# Fitting an antibody Fv to a DUF1036 domain-containing protein

A site that mixes aromatic rings with charged groups poses two problems at once: a binder has to cover the nonpolar surface, and it has to supply partners for the polar groups it takes out of water. The strands and loops of this DUF1036 domain-containing protein from Streptomycetaceae presented such a site.

Target sequence: MLKFINGYSAKINVMIERLDNGCRPEPWRRTGWWVIEPGGSKVAYGGDLADVNRYWYWFAFATDGRKWSGPFPENVPHSVFDWCPDVASSPSMNIGMRKLDVNGADDKVLRLVQ

Starting antibody Fv: VH: EVQLVQSGAEVKKPGASVKVSCKASGYTYHRDKIHWVRQAPGQGLEWIGGIYPDAGLAYYRRKFQGRVTMTADTSTSTVYMELSSLRSEDTAVYYCARHYLTLDVYIYGLLYWGQGTLVTVSS VL: DVQVTQSPSSLSASVGDRVTITCRSSQSLLSDSGKNFLSWYLHKPGKAPQLLIYDASTRASGVPDRFSGSGSGTDFTLTISSLQPEDFATYYCLQTYSTPSTFGQGTKVEIK

This is the structural model for those sequences.
Amino acid sequence: MLKFINGYSAKINVMIERLDNGCRPEPWRRTGWWVIEPGGSKVAYGGDLADVNRYWYWFAFATDGRKWSGPFPENVPHSVFDWCPDVASSPSMNIGMRKLDVNGADDKVLRLVQ
Amino acid sequence: EVQLVQSGAEVKKPGASVKVSCKASGYTYHRDKIHWVRQAPGQGLEWIGGIYPDAGLAYYRRKFQGRVTMTADTSTSTVYMELSSLRSEDTAVYYCARHYLTLDVYIYGLLYWGQGTLVTVSS
Amino acid sequence: DVQVTQSPSSLSASVGDRVTITCRSSQSLLSDSGKNFLSWYLHKPGKAPQLLIYDASTRASGVPDRFSGSGSGTDFTLTISSLQPEDFATYYCLQTYSTPSTFGQGTKVEIK
């Protein structure tokens, strides 16, 4: 299970990128947005994380402009999505994702603060 | 510009292992796969496997499963292919190759190739 | 696994001839985005393979206009409109839609 907790003072939007061998031509599925009210939480993936892949990627932003970002570039739409890599869109947002190393864990909880 | 530079030629005996390196420049990555392809004398091109270097995630053709291992060292932008239990039919030129992918440009053909590494397996 | 089969295995032709090579896939290579994940390569002894065509029909930069690709789904064609002496080589198709990626067996083009 991959769970996000909003420990921040504003609403947050979260996306993930995960391994999915059902995707073509490449196995990298992007899914978002989970909208999480302050103090709330969402489960972004319900299965065992290490069974999927050791590495997961994620990005979040708050309605006040705060970002939880990293060096892994990606394109995402403003609206809800669940995409394989070959889906063509006119993206309105380029983001940098963070990398999560689950390192054999089946469950991870990410608490977003500050 | 993107450039792939491979390690030098190797001569091995049957039953040994070989490890070929491929150093990539200009690489941008988590979805960027390095492919390994070989050509034995008198044969066509044969896909061996591929690796996503950042995830350390490798996929192998079934024929090579159990004998091939692909690894990456992202700090040096280098991937490796190791082939064990070598046989005379493993004599071939081994290539690394990659797509060209950026946020704005998607070329899913293998645009960039290493120079090739000759591996000779002789008794 | 997806198999790709080329035809013919070899051919002989004269400079100036139109040459056609076909590649047939055991499964459709057409993605939901409308791209065909099939590419064409030229390979000469002692050199690395060279990408000619990607996405079934898009010519790679620097590739002469005499090379063209067509087809969709399972049936694909590489055409050389006017064969030149430097086009003596072996040609391969590659599917990258499904893992493992697979090459066709190759087509050797010999100049008379």

All structures and binding effects described here came from computation, not measurement. Binder residues are marked HC (heavy chain) or LC (light chain) and numbered sequentially along each chain. Each mutant was compared with the parent sequence, meaning the best design up to that point, and only improvements were carried forward.

## Mutant 1

With R to N at HC position 31 and A to F at HC position 55, predicted affinity came out far behind that of the parent sequence. Both original residues had rested against target W28, and HC R31 had formed a salt bridge with target E74. The mutant could not be placed reliably on the target, so neither edit could be singled out.

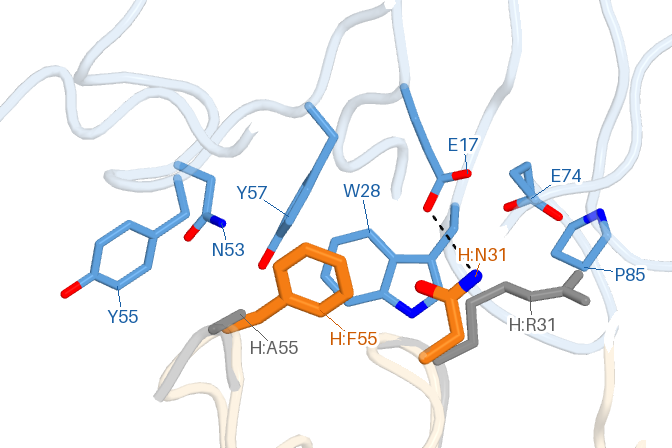
HC R31N and HC A55F near target W28, Y57 and E74, with old side chains gray, new ones orange and target residues blue. Only one of the repeated predictions is pictured each time, with dashes for its possible hydrogen bonds; the text counts only contacts that most of the models share.

## Mutant 2

D to H at HC position 54, together with T to V at LC position 96, produced tighter predicted binding. HC H54 kept the contact with target F72 and a backbone hydrogen bond to target K99, but gave up the aspartate's salt bridge to that lysine and its hydrogen bond to target Y57. LC position 96 only grazed target P25 in either form. These contacts did not explain the gain. Both edits entered the parent sequence.

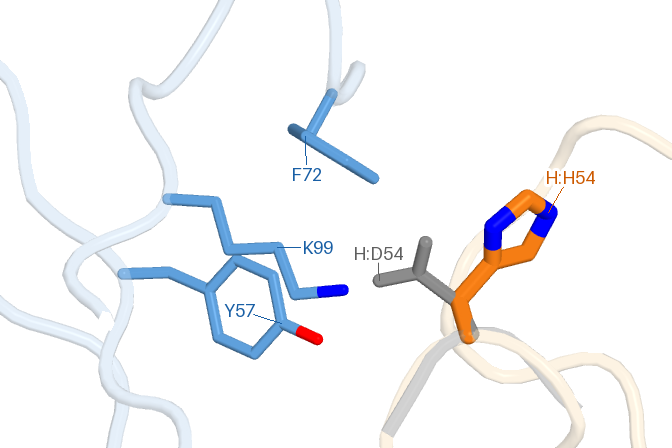
HC D54H beside target Y57, F72 and K99.

## Mutant 3

Changing Y to L at HC position 59 and L to F at HC position 103 weakened predicted affinity. HC L59 lost the tyrosine's hydrogen bond to target N21, while HC F103 still met target P73, E74 and N94 but no longer N75. The missing hydrogen bond was a plausible cause, although the edits were not separated.

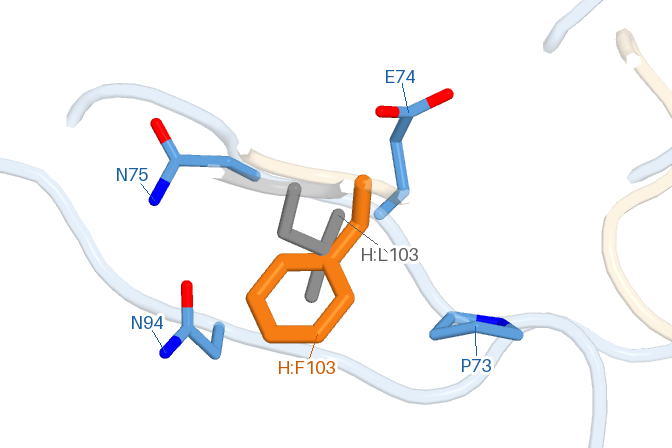
HC L103F beside target P73, E74, N75 and N94.

## Mutant 4

The computed affinity of the mutant with R to D at HC position 31 fell far behind that of the parent sequence. Arginine had lain against target W28 and paired with target E74, whereas aspartate merely brushed target Y57. HC Y29 also left target P73, and a new salt bridge between HC K33 and target E26 did not compensate. A short acid probably could supply neither the reach nor the charge that suited this spot.

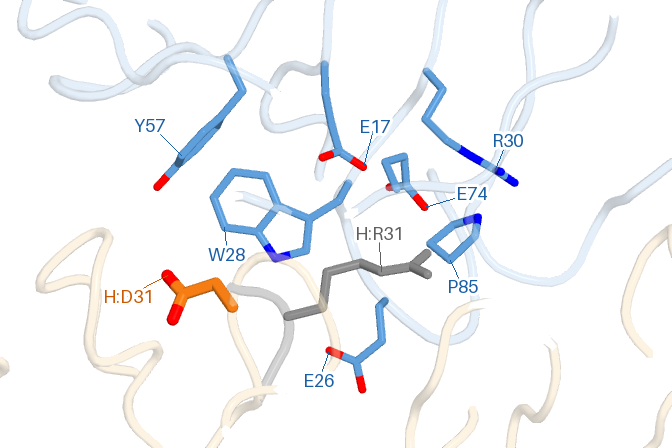
HC R31D among target E17, W28, R30, Y57 and E74.

## Mutant 5

L to A at HC position 103 produced essentially unaltered binding in the prediction. Alanine retained target P73 and E74 but lost N75 and N94, while HC D104 gained a hydrogen bond to target N94. Either the leucine's bulk contributed little or its neighbor made up the difference. The parent sequence kept leucine.

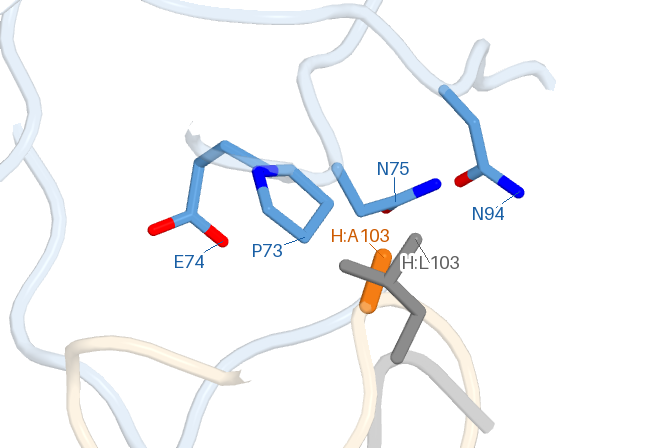
HC L103A beside target P73, E74, N75 and N94.

## Mutant 6

F to W at LC position 37 lowered the modelled affinity for the target. Both rings sat against target P25 and D86, so the contacts offered no clear reason. The larger indole may have fitted less comfortably against these loops.

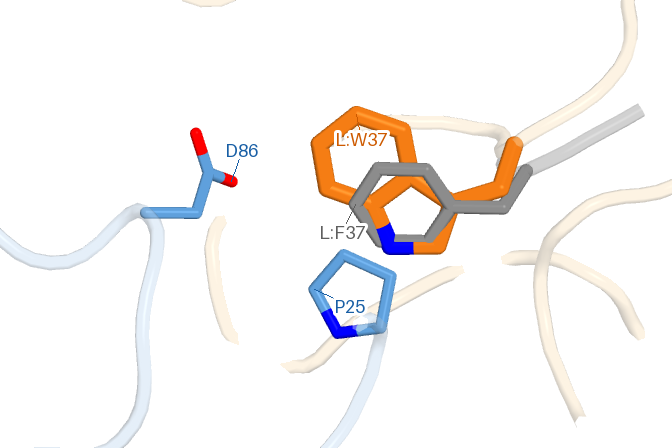
LC F37W beside target P25 and D86.

## Mutant 7

With V to I at LC position 96, predicted affinity came out about even with the parent sequence. Either side chain only skimmed target P25, which suggested that the extra carbon had little to bury. Valine stayed.

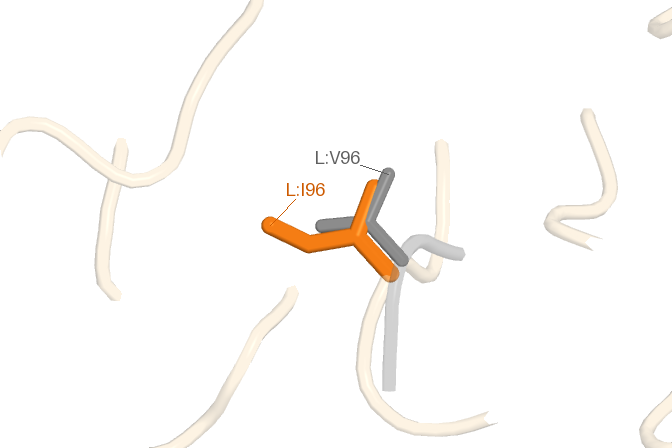
LC V96I, with no target residue close enough to be drawn.

## Mutant 8

A to D at HC position 55 produced tighter computed binding. Alanine had touched only target W28. Aspartate preserved that contact, reached target Y55 and formed hydrogen bonds to target N53 and Y57. Salt bridges also appeared between HC R31 and target E17 and between HC K33 and target E26. The carboxylate probably helped by accepting hydrogen bonds from an amide and a phenol, which a methyl group cannot do. The edit was carried forward.

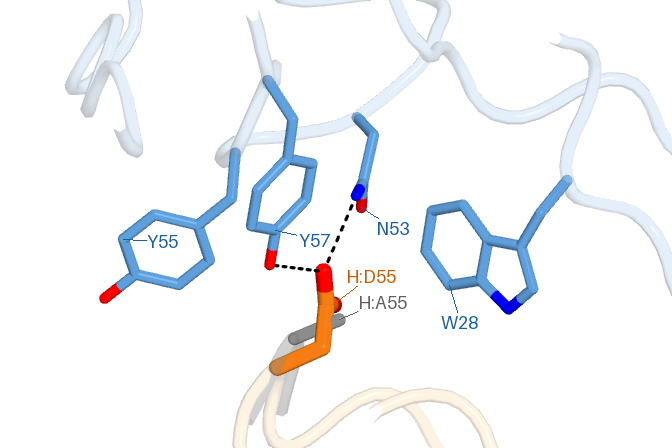
HC A55D among target W28, N53, Y55 and Y57.

## Mutant 9

Changing Y to F at HC position 59 and Y to D at HC position 108 weakened predicted affinity. Without its hydroxyl, HC position 59 again lost the hydrogen bond to target N21, and HC D108 abandoned the ring's contacts with target P25 and E26. HC Y106 took up those two residues, but other contacts lapsed, including a hydrogen bond from HC Y29 to target E74. Either edit could have been responsible.

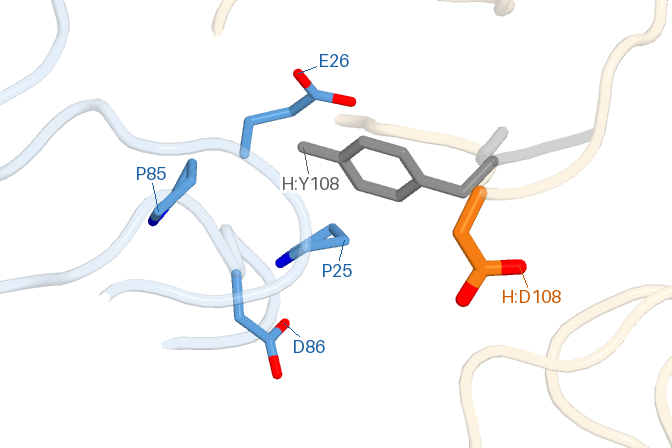
HC Y108D near target P25, E26, P85 and D86.

## Mutant 10

With G to E at HC position 56 and H to Y at HC position 99, modelled affinity came out ahead of the parent sequence. Where glycine had made no lasting contact, HC E56 lightly touched target R54 and Y55. HC position 99 remained at the fringe of target E26, and HC D55 gained packing against target Y57. Attraction to target R54 or a better-seated loop might have contributed, but such faint contacts settled nothing. Both edits were kept.

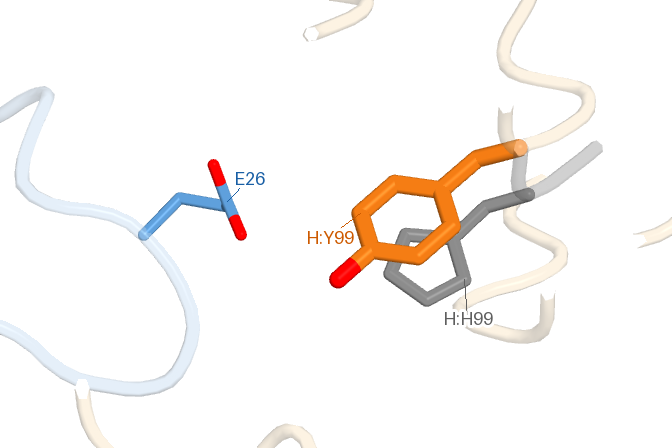
HC H99Y near target E26.

## Mutant 11

R to L at HC position 31, combined with S to K at LC position 31, produced weaker predicted binding. HC L31 still met target W28 but lost the salt bridge to target E17 and the contact with target Y57. LC K31 exchanged a glancing contact with target D86 for packing against target R24 and a hydrogen bond to the backbone of target P85. Mutant 4 made the missing arginine a likely cause, although a lysine beside target R24 could also have carried an electrostatic cost.

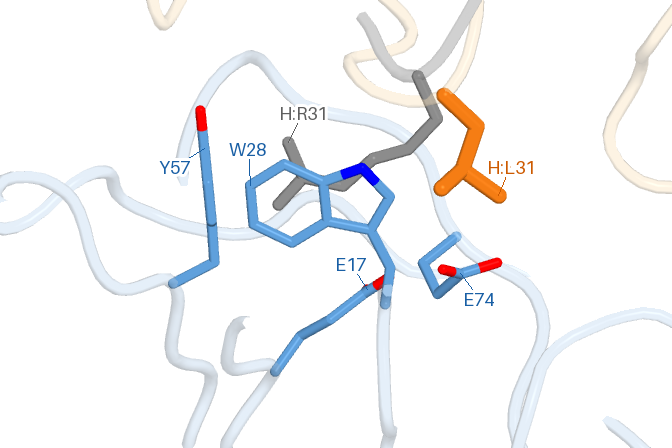
HC R31L among target E17, W28, Y57 and E74.

## Mutant 12

Changing Y to E at HC position 29 and Y to V at HC position 52 greatly weakened computed affinity. HC Y29 had covered target P73 and hydrogen-bonded to target E74, while HC Y52 had covered target P27 and W28 and hydrogen-bonded to target E26. Their replacements scarcely reached the target. Each tyrosine had matched a proline with its ring and a neighboring glutamate with a hydrogen bond, and losing both arrangements probably explained the drop, in unknown shares.

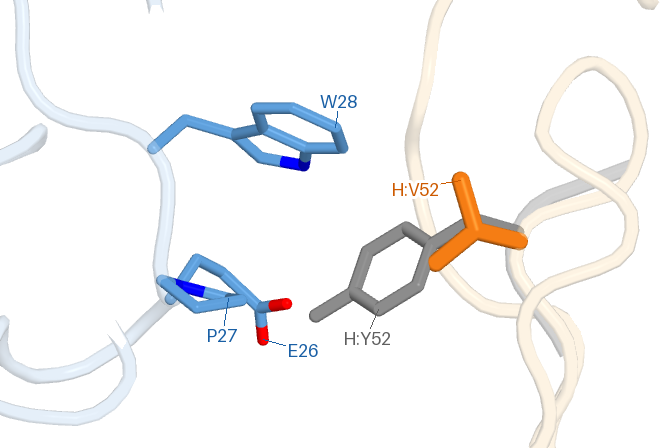
HC Y52V beside target E26, P27 and W28.

## Mutant 13

With D to I at HC position 55 and Y to F at LC position 97, predicted affinity came out behind the parent sequence. HC I55 lay against target L19, W28 and Y55 but could not hydrogen-bond to target N53 or Y57. Nearby, HC H54 lost target F72 and HC L57 lost target W28. Because LC F97 met target R24 just as tyrosine had, the HC edit seemed the likelier cause.

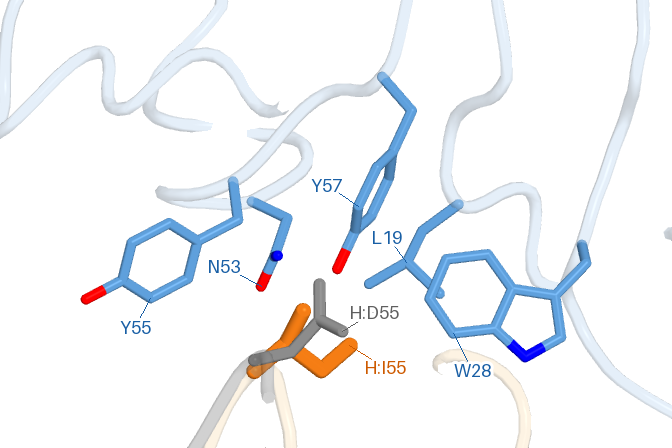
HC D55I among target L19, W28, N53, Y55 and Y57.

## Mutant 14

S to D at LC position 98 produced no appreciable change in modelled binding. A marginal contact with target R24 became a salt bridge, but the attraction may have done no more than repay the cost of taking water from the two charges. The edit was not retained.

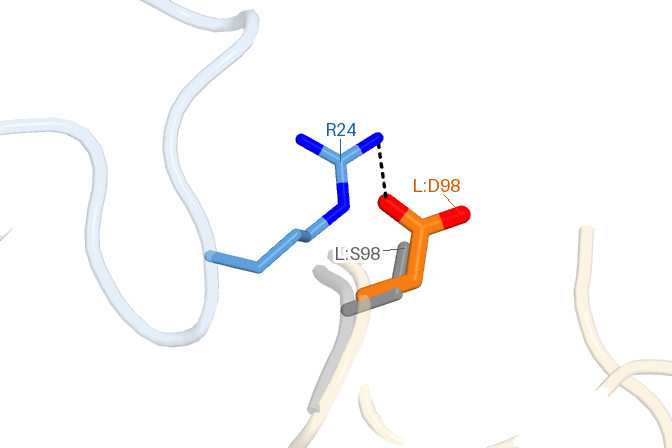
LC S98D beside target R24.

## Mutant 15

Changing H to N at HC position 54 and F to Y at LC position 37 left predicted affinity about as it was. HC N54 kept the backbone hydrogen bond to target K99 but lost target F72. LC Y37 stayed against target P25 and now hydrogen-bonded to target D86. The edits may each have been neutral or may have cancelled, and neither was kept.

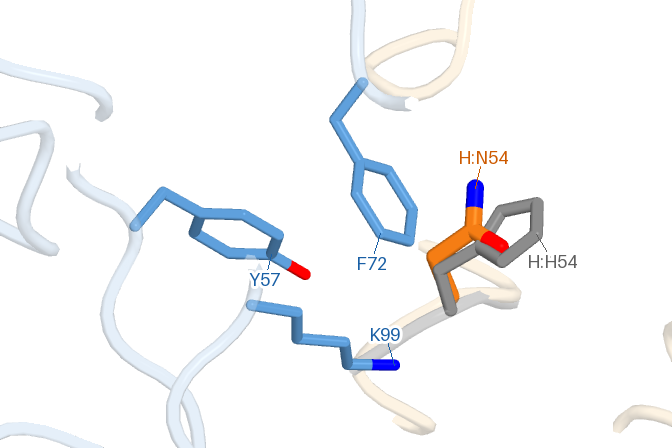
HC H54N beside target Y57, F72 and K99.

## Mutant 16

With Y to F at HC position 108 and Y to W at LC position 97, computed affinity came out roughly level with the parent sequence. HC F108 still covered target P25 and E26, suggesting that the ring mattered more than its hydroxyl. LC W97 remained against target R24 and added a backbone hydrogen bond to it. The parent sequence was unchanged.

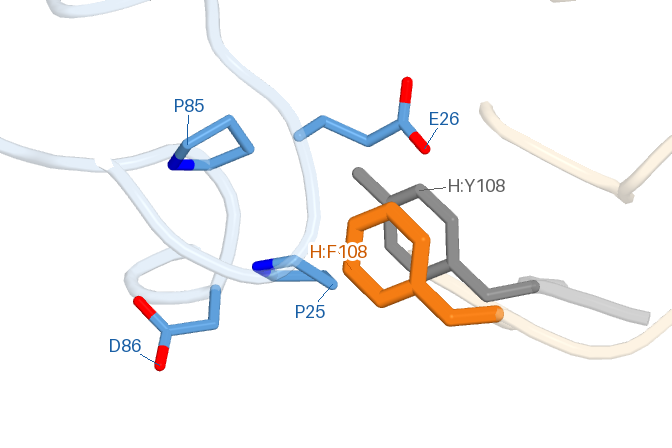
HC Y108F near target P25, E26, P85 and D86.

## The final design and what the target favored

Mutant 10 was the best design overall, with predicted binding far better than that of the start. It carried D to H at HC position 54, A to D at HC position 55, G to E at HC position 56, H to Y at HC position 99 and T to V at LC position 96.

Final sequence: VH: EVQLVQSGAEVKKPGASVKVSCKASGYTYHRDKIHWVRQAPGQGLEWIGGIYPHDELAYYRRKFQGRVTMTADTSTSTVYMELSSLRSEDTAVYYCARYYLTLDVYIYGLLYWGQGTLVTVSS VL: DVQVTQSPSSLSASVGDRVTITCRSSQSLLSDSGKNFLSWYLHKPGKAPQLLIYDASTRASGVPDRFSGSGSGTDFTLTISSLQPEDFATYYCLQVYSTPSTFGQGTKVEIK

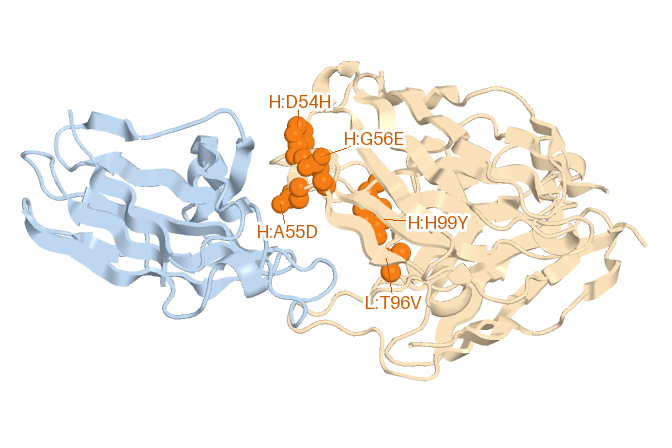
The whole final complex, with the target pale blue, the binder pale orange and side chains that differ from the start as orange spheres.

The predictions favored a binder that surrounded target W28 while satisfying the polar groups nearby. The clearest evidence, from single edits, supported a long, positive arginine at HC position 31, paired with target E17 in the final design, and a small hydrogen-bond acceptor, aspartate, at HC position 55, facing target N53 and Y57.

Aromatic residues carried much of the remaining interface. Paired edits pointed, less certainly, to tyrosines at HC positions 29, 52 and 59 and to a ring at HC position 108. Phenylalanine, and possibly tyrosine, suited LC position 37. HC position 103 and LC positions 96 and 98 tolerated the single edits tried.

The predictions disfavored an acid at HC position 31 and tryptophan at LC position 37. More tentatively, they argued against neutral replacements at HC position 31, bulky hydrophobic residues at HC position 55 and removal of the rings that covered the target's prolines.